Researcher: The target is a bacterial BON domain-containing protein: MDQKENQTDLKITQQIRQSVMADGSLSFTAKNVKIITAGGKVTLRGPVKTDAERSAIEAAARKVAGVSQVDNQIEVKK

The starting binder is an antibody Fv: VH: QVQLKQSGPGLVQPSQSLSITCTVSGFSLTKHRMHWVRQSPGKGLEWLGVIDQIGNTEYNTPFTSRLSINKDNSKSQVFFKMNSLQSNDTAIYYCARQDNFGDISLDYWGQGTLVTVSA VL: DILLTQSPVILSVSPGERVSFSCRASQSIEDFLHWYQQRTNGSPRLLIKYASDLVDGIPSRFSGSGSGTDFTLSINSVESEDIADYYCQQGYEVPYTFGAGTKLELK

Predicted structure:
């Protein structure tokens, strides 16, 4: 699944990416999360090291204007 | 156009240090992570480390004691320094850009710097 | 560390033939698998990201498939310019790792 070129969805993905990249508490692995926005629904994929990282990335996505749903498919891998 | 230009080839004596400068154009180092990868006959392609947008680094475990990656955003330069080189460090060293927008891959690479550690 | 095993070591084919490259991961990496081409004296060139997403500017004869542990790169009609080494790379977790490569030759 790849990001479609809808301008509103692209802006949402960019804002989530910026927030995740700025979060110094996230590991380098967690900062590589795949973010896909389609019609305001955000899908999050990839590994993180802790439940706290998984929750932090979801929270970052939910704060962005225009997000209606978050499908958190992030896996916690120690 | 995106370009990554590396400082030229090097001959290094055993136990000495290696320094390579990667000068970038066509994008800002404040928006992309930069990686270093080397390629040798014995180990193939080997990821060495990364520097992120705000200057934090992560190194592959075997290199943590002797590798330092730094950058100067205003000069568009990334600096690679590795100490205590041995003959098995002979390789082509690459800087590479991580795609920042939605896709996490190494989309542009420098031309490579051949480094030879004399026997 | 995640090991990527590429097979075969060498593919020798005639122009116009379909060819496939195999990459297997030592654990699931979902679709966080990228493919690179490296021509003689060249730097790696990104072909496919996330197992199946063709990079802009790469010819449509290239395609990728797979998820989890088994991945395939295919060229549906090999051209002489495709003579190169091909590498897979996982972007799932640090440290990133590469396969040992598959060399494509033409007869």
């Amino acid at each position: 699944m790849d990001q479609k070129e809808n301008q509103t969805d692209l802006k949402i993905t960019q804002q989530i990416r910026q927030s995740v990249m700025a979060d110094g508490s996230l590991s380098f692995t967690a900062k590589n999360v795949k973010i896909i926005t389609a019609g305001g629904k955000v899908t999050l994929r990839g590994p993180v090291k802790t439940d706290a990282e998984r929750s932090a990335i979801e929270a970052a996505a939910r704060k962005v204007a225009g997000v209606s749903q978050v499908d958190n498919q992030i896996e916690v891998k120690k | 156009q995106v370009q990554l230009k590396q400082s030229g080839p090097g001959l290094v004596q055993p136990s000495q240090s290696l320094s390579i400068t990667c000068t970038v154009s066509g994008f800002s180092l404040t928006k992309h992570r930069m990686h270093w990868v080397r390629q040798s006959p014995g180990k193939g392609l080997e990821w060495l480390g990364v520097i992120d947008q705000i200057g934090n680094t992560e190194y592959n475990t075997p290199f943590t004691s002797r590798l330092s990656i730094n950058k100067d955003n205003s000069k568009s330069q990334v600096f690679f320094k590795m100490n205590s080189l041995q003959s098995n460090d002979t390789a082509i060293y690459y800087c590479a850009r991580q795609d920042n927008f939605g896709d996490i891959s190494l989309d542009y690479w420098g031309q490579g710097t051949l480094v030879t550690v004399s026997a | 560390d995640i090991l990527l095993t590429q097979s075969p070591v060498i593919l020798s084919v005639s122009p116009g033939e379909r060819v496939s490259f195999s990459c297997r991961a030592s654990q699931s990496i979902e679709d966080f698998l990228h493919w690179y081409q490296q021509r003689t004296n060249g730097s790696p060139r990104l072909l496919i990201k996330y197992a199946s997403d063709l990079v802009d500017g790469i010819p449509s004869r290239f395609s990728g498939s797979g998820s989890g542990t088994d991945f395939t790169l295919s060229i549906n009609s090999v051209e002489s310019e495709d003579i190169a080494d091909y590498y897979c790379q996982q972007g799932y977790e640090v440290p990133y790792t590469f396969g040992a490569g598959t060399k494509l030759e033409l007869k």

What does the site look like?

Modeller: It offers hydrophobic side chains at Leu10, Met21 and Phe28, a polar Asn32, basic Lys31, Lys34 and Arg45, and acidic Asp2 and Glu75. Binder residues carry HC or LC, for heavy or light chain, and are numbered sequentially along each; unlabelled residues are the target's. Every structure and outcome here is computed, not measured.

Researcher: The start is our first template, meaning the best design so far. Verdict on HC Asp52Val + HC Gln53Tyr?

Modeller: Strongly detrimental, as predicted. HC Asp52 lies against Phe28 and forms a salt bridge with Lys31, while HC Gln53 only grazes Met21. The variant cannot be placed reliably, possibly because valine offers Lys31 no countercharge.

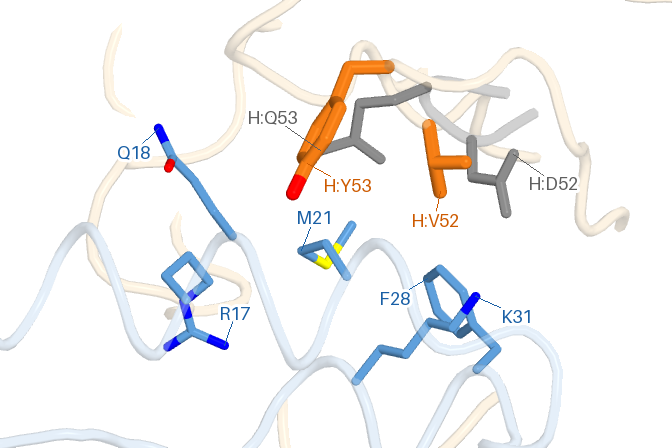
HC Asp52Val + HC Gln53Tyr near Met21, Phe28 and Lys31, with old side chains gray, new ones orange and target residues blue. Dashes in these pictures mark polar contacts in a single prediction; a bond that most other predictions lack is treated as absent in the text.

Researcher: Any binding benefit from HC Ile104Trp + LC Asp31Trp?

Modeller: None; it's a large predicted liability. In the template, HC Ile104 rests on Asn32 and LC Asp31 pairs with Arg45. With the tryptophans, no dependable complex emerges. Added bulk or lost charge could be responsible.

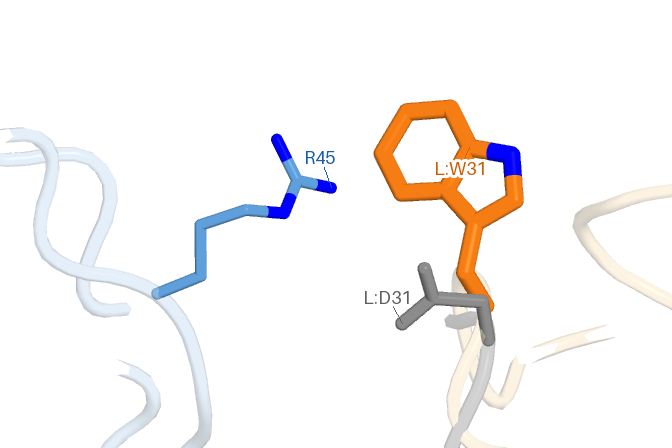
LC Asp31Trp beside Arg45.

Researcher: Claim: HC Asn56Tyr + LC Phe32His binds about as well as the template. True or false?

Modeller: False; predicted binding is far worse. HC Asn56 originally contacts Phe28, and LC Phe32 covers Gly46. The variant's placement is uncertain, but polar histidine may cover a glycine less well than a phenyl ring.

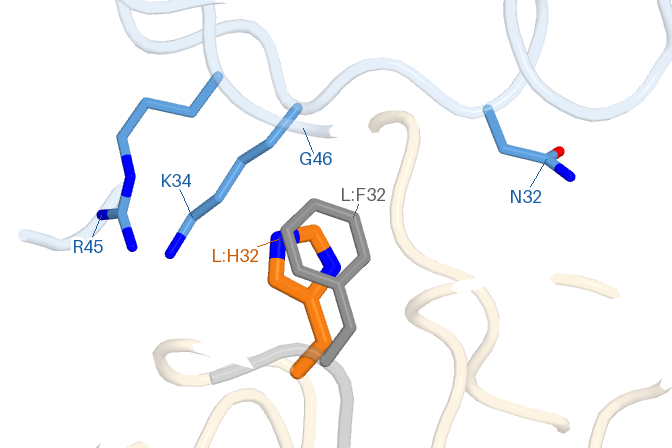
LC Phe32His near Arg45 and Gly46.

Researcher: Compare HC Asp52Ser + HC Glu58Asp with the template: which binds more tightly?

Modeller: The template, by a wide predicted margin. Both original side chains touch Phe28, and the variant finds no convincing arrangement. Losing the acid facing Lys31 is again a suspect, alongside shortening both side chains.

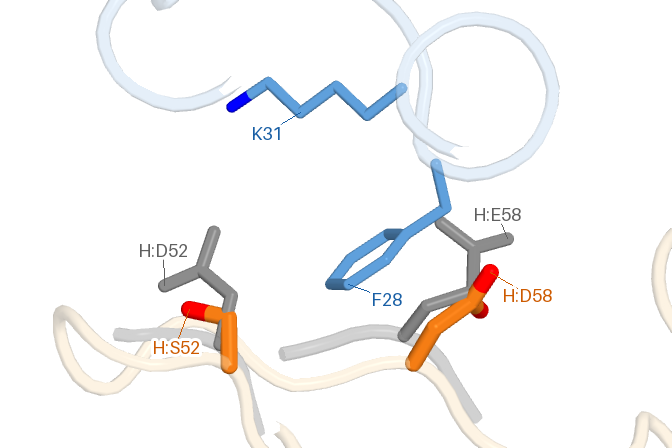
HC Asp52Ser + HC Glu58Asp beside Phe28 and Lys31.

Researcher: Verdict on HC Asn56Ile + HC Gly102Val?

Modeller: Beneficial in the prediction, so both edits enter the template. In CDR-H3, the glycine merely brushes Arg17, whereas valine nestles against Gln3 and Leu10. HC Ile56 loses the Phe28 contact. Elsewhere, HC Ile104 reaches Arg17 and LC Tyr92 reaches Lys77. Nonpolar packing by Leu10 plausibly helps, though neither edit is isolated.

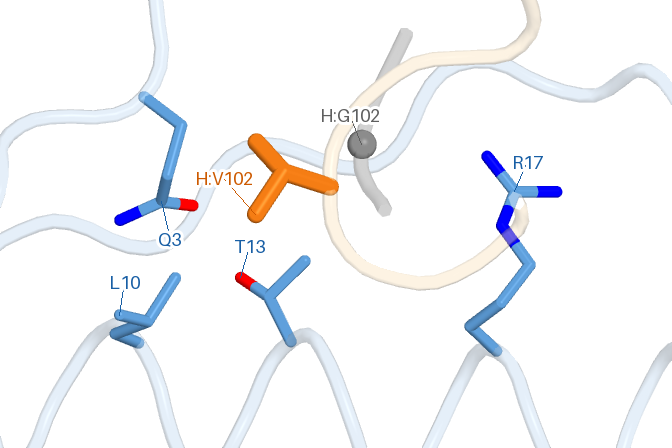
HC Gly102Val among Gln3, Leu10, Thr13 and Arg17.

Researcher: Any benefit from HC Val102His + LC Tyr96Val?

Modeller: None; it's a predicted liability. Histidine trades valine's packing for glancing contacts with Asp2 and Arg17. Removing LC Tyr96 costs a hydrogen bond to Asn32 that a valine side chain cannot supply.

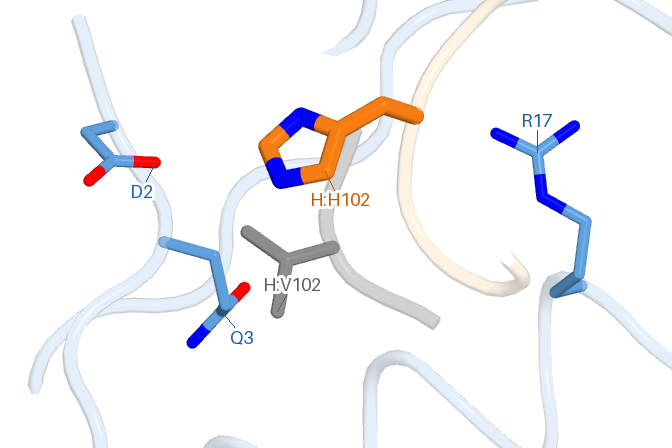
HC Val102His near Asp2, Gln3 and Arg17, with the old binder laid onto the new pose.

Researcher: LC Phe32Thr + LC Asp53His binds about like the template. True or false?

Modeller: False; it's expected to bind far worse. Threonine loses the ring's contact with Gly46, and histidine hardly reaches Asp2. Removing an acid beside Asp2 should ease repulsion, so the missing ring seems the likelier cause.

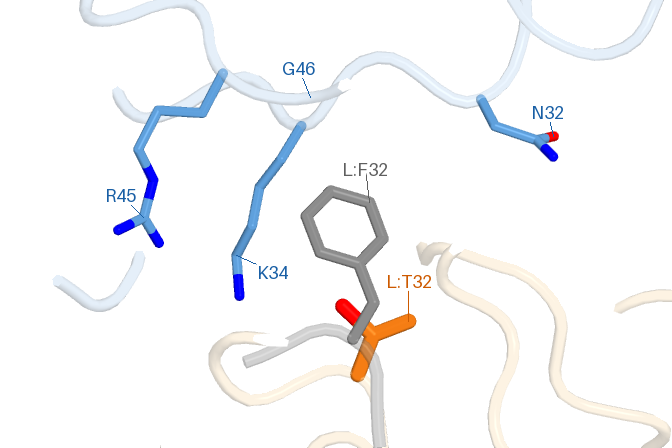
LC Phe32Thr near Lys34, Arg45 and Gly46.

Researcher: Which binds more tightly, HC Val50Tyr + HC Ile104Gln or the template?

Modeller: The template, as modelled. Glutamine hydrogen-bonds to the backbone of Asn32 and Val33 but gives up isoleucine's Arg17 contact. Tyrosine only skims Phe28, where valine fits closely, and HC Arg33 loses Phe28 too. The new polar bonds apparently don't repay the lost packing.

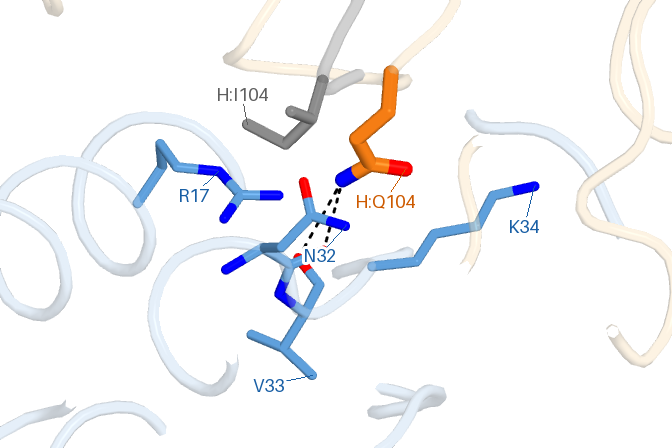
HC Ile104Gln beside Arg17, Asn32 and Val33.

Researcher: Verdict on HC Asp103Tyr + LC Glu30Thr?

Modeller: Predicted to be detrimental. HC position 103 makes only faint contacts before and after. LC Glu30 sits near the like-charged Glu75 but forms a salt bridge with Arg45. Threonine removes both interactions, and the bridge may matter more.

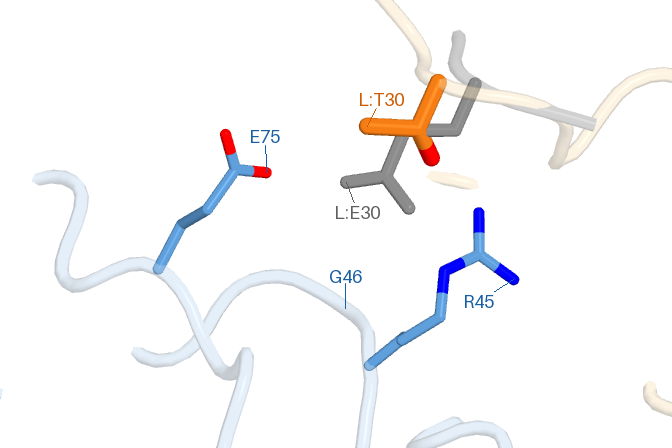
LC Glu30Thr beside Arg45 and Glu75.

Researcher: Any binding benefit from HC Ile54Lys + LC Asp53Thr?

Modeller: Yes, a predicted benefit, and both join the template. HC Ile54 scarcely meets Gly24, whereas lysine hydrogen-bonds to the backbone of Ala22. Threonine replaces an acid-to-acid approach to Asp2 with a hydrogen bond. Meanwhile, Lys34 switches its salt bridge from LC Asp31 to HC Asp103. Any of these could contribute.

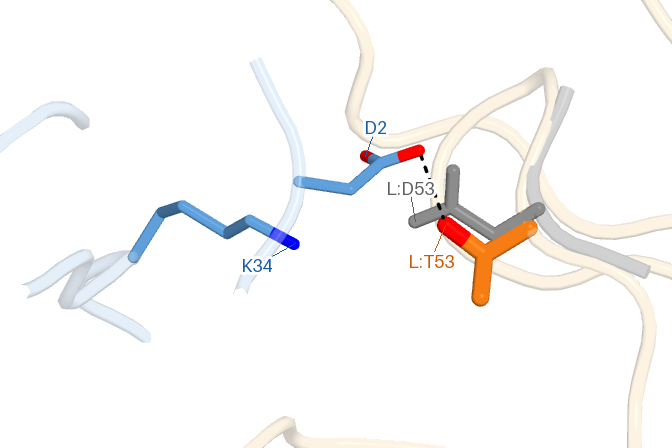
LC Asp53Thr near Asp2 and Lys34.

Researcher: Claim: LC Asp31Ser + LC Tyr92Phe and the template bind about equally. True?

Modeller: False; the variant's computed binding is far worse. Serine lacks the charge that pairs with Arg45, and phenylalanine lacks the hydroxyl that presumably makes tyrosine's hydrogen bond to Lys77. The resulting complex is too uncertain to show new contacts.

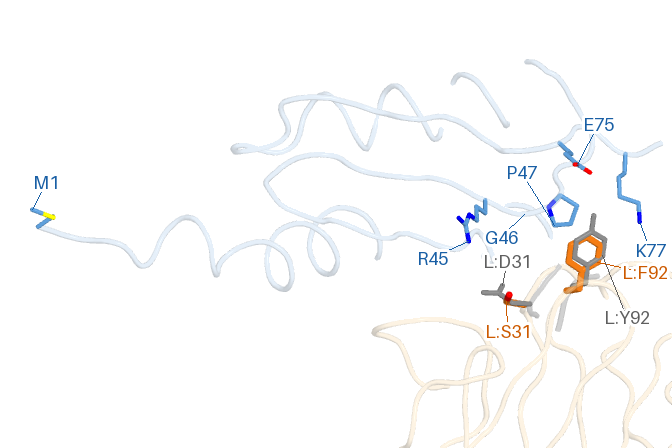
LC Asp31Ser + LC Tyr92Phe near Arg45, Pro47 and Lys77.

Researcher: Compare HC Phe101Gly + LC Gly91Ile with the template: which binds more tightly?

Modeller: Neither; the predictions look equivalent. Glycine gives up the ring's packing against Gln14, while LC position 91 just grazes Asn32 either way. That ring may be dispensable, unless the isoleucine compensates.

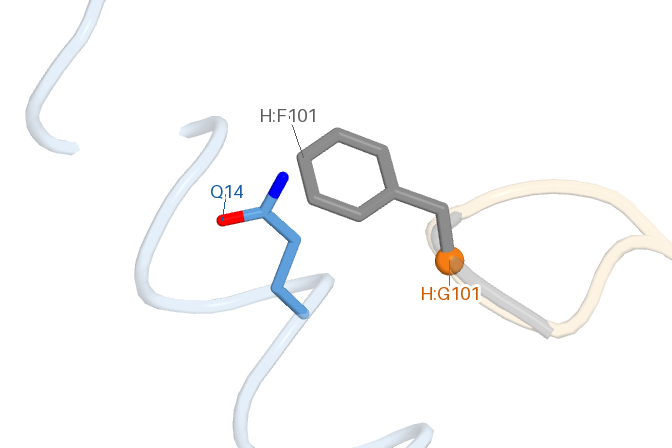
HC Phe101Gly beside Gln14.

Researcher: Verdict on HC Asp103Tyr + LC Asp31Glu?

Modeller: Detrimental, as modelled. Tyrosine surrenders the Lys34 salt bridge but touches Ile36 and hydrogen-bonds to Asp2 and the backbone of Gln3. Glutamate keeps the Arg45 bridge and adds one to Lys34. These contacts look favorable and don't explain the decline.

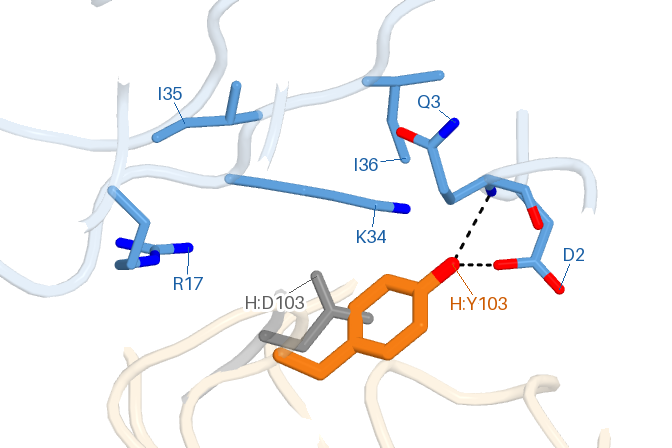
HC Asp103Tyr among Asp2, Gln3, Lys34 and Ile36.

Researcher: Any benefit from LC Asp31Leu + LC Glu93Asn?

Modeller: None; predicted binding falls sharply, and the variant has no trustworthy placement. LC Glu93 only brushes Thr29, so suspicion falls on leucine, which cannot replace aspartate's salt bridge to Arg45.

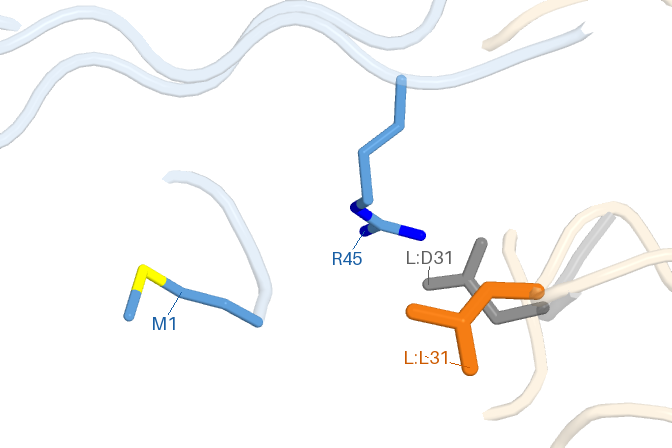
LC Asp31Leu near Met1 and Arg45, with the variant laid onto the earlier design's pose.

Researcher: HC Val102His + LC Tyr92Phe roughly matches the template. True or false?

Modeller: False; it's predicted to bind far worse. Histidine loses valine's close fit against Gln3, Leu10 and Thr13, and its backbone hydrogen bond to Arg17. Phenylalanine stays against Pro47 and Lys77 without tyrosine's hydrogen bond. Both histidine trials suggest that HC position 102 suits something compact and nonpolar.

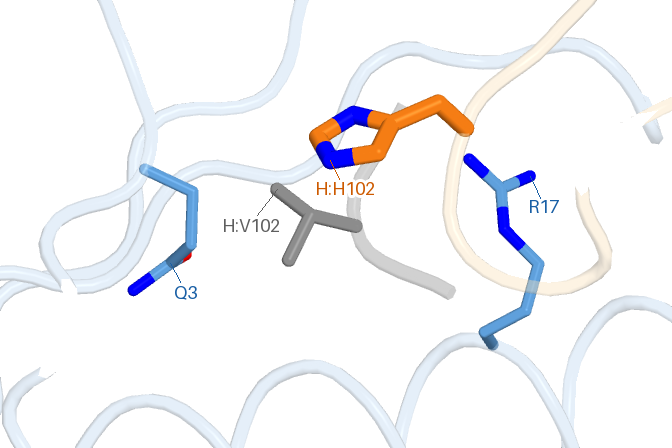
HC Val102His near Gln3 and Arg17, with the old binder laid onto the new pose.

Researcher: Which binds more tightly, HC Thr57Trp + HC Asp103Trp or the template?

Modeller: The template, by a large computed margin. HC position 57 goes from no stable contact to skimming Phe28. HC Trp103 exchanges the Lys34 salt bridge for faint contacts, although LC Asp31 picks up that lysine. Both rings seem to add bulk with little packing.

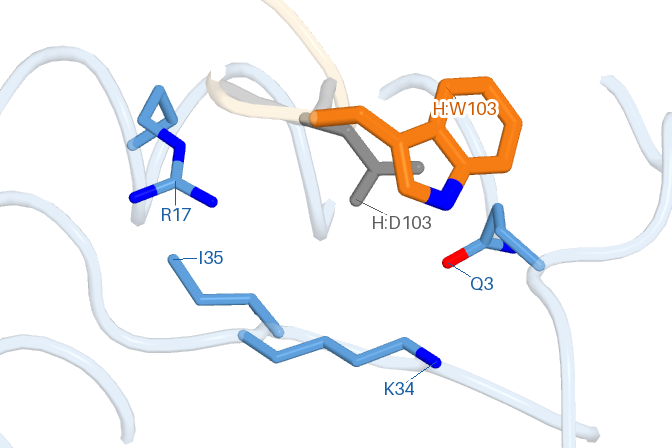
HC Asp103Trp near Gln3 and Lys34.

Researcher: Verdict on HC Arg33Gln + LC Val94Met?

Modeller: Beneficial in the prediction, and both are kept. Glutamine retains arginine's packing against Met21 and Phe28. It loses the Lys31 contact and the Asn32 hydrogen bond, but removing a positive charge beside Lys31 probably relieves repulsion. Methionine preserves valine's Phe28 contact and backbone hydrogen bond to Thr29, and HC Ile56 now meets Phe28. Either edit could be responsible.

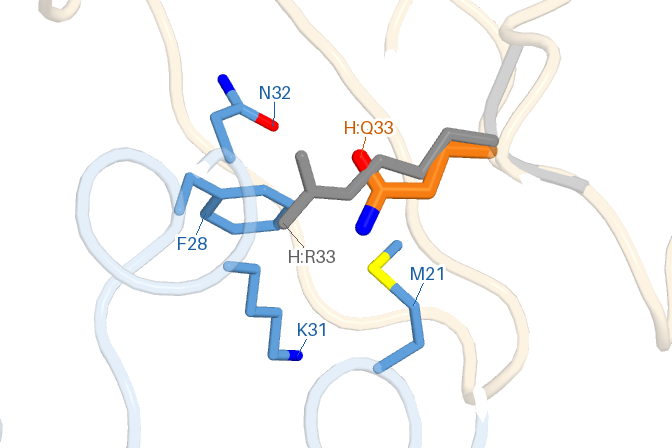
HC Arg33Gln among Met21, Phe28, Lys31 and Asn32.

Researcher: Which design is best overall?

Modeller: The one carrying HC Arg33Gln + HC Ile54Lys + HC Asn56Ile + HC Gly102Val + LC Asp53Thr + LC Val94Met. Its interface is confidently modelled, and its predicted binding is far better than the start's. Its sequence is: VH: QVQLKQSGPGLVQPSQSLSITCTVSGFSLTKHQMHWVRQSPGKGLEWLGVIDQKGITEYNTPFTSRLSINKDNSKSQVFFKMNSLQSNDTAIYYCARQDNFVDISLDYWGQGTLVTVSA VL: DILLTQSPVILSVSPGERVSFSCRASQSIEDFLHWYQQRTNGSPRLLIKYASTLVDGIPSRFSGSGSGTDFTLSINSVESEDIADYYCQQGYEMPYTFGAGTKLELK

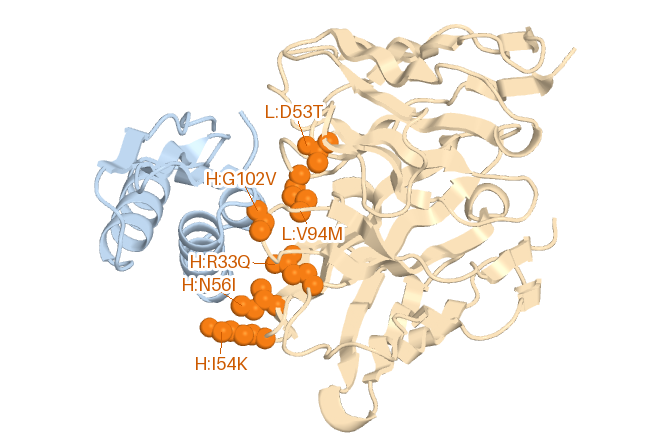
The final complex, with the target pale blue, the binder pale orange and side chains that differ from the start as orange spheres.

Researcher: What does this target want from a binder?

Modeller: The edits come in pairs, so single-position preferences are inferences. The predictions favor surrounding Phe28 with nonpolar HC Val50, HC Ile56 and LC Met94. They also favor compact HC Val102 against Leu10, HC Ile104 against Arg17 and Asn32, aromatic LC Phe32 over Gly46, and tyrosines at LC positions 92 and 96, facing Pro47 and Asn32.

Around that packing, they favor acids opposite the basic residues: HC Asp52 for Lys31, HC Asp103 for Lys34, and LC Glu30 and LC Asp31 for Arg45. Neutral, polar HC Gln33 and LC Thr53 avoid like charges beside Lys31 and Asp2, while HC Lys54 reaches the backbone of Ala22.

They argue against bulky rings at HC positions 102 to 104, and especially against removing the acid at HC position 52 or LC position 31, since every variant that does so lacks a reliable predicted complex.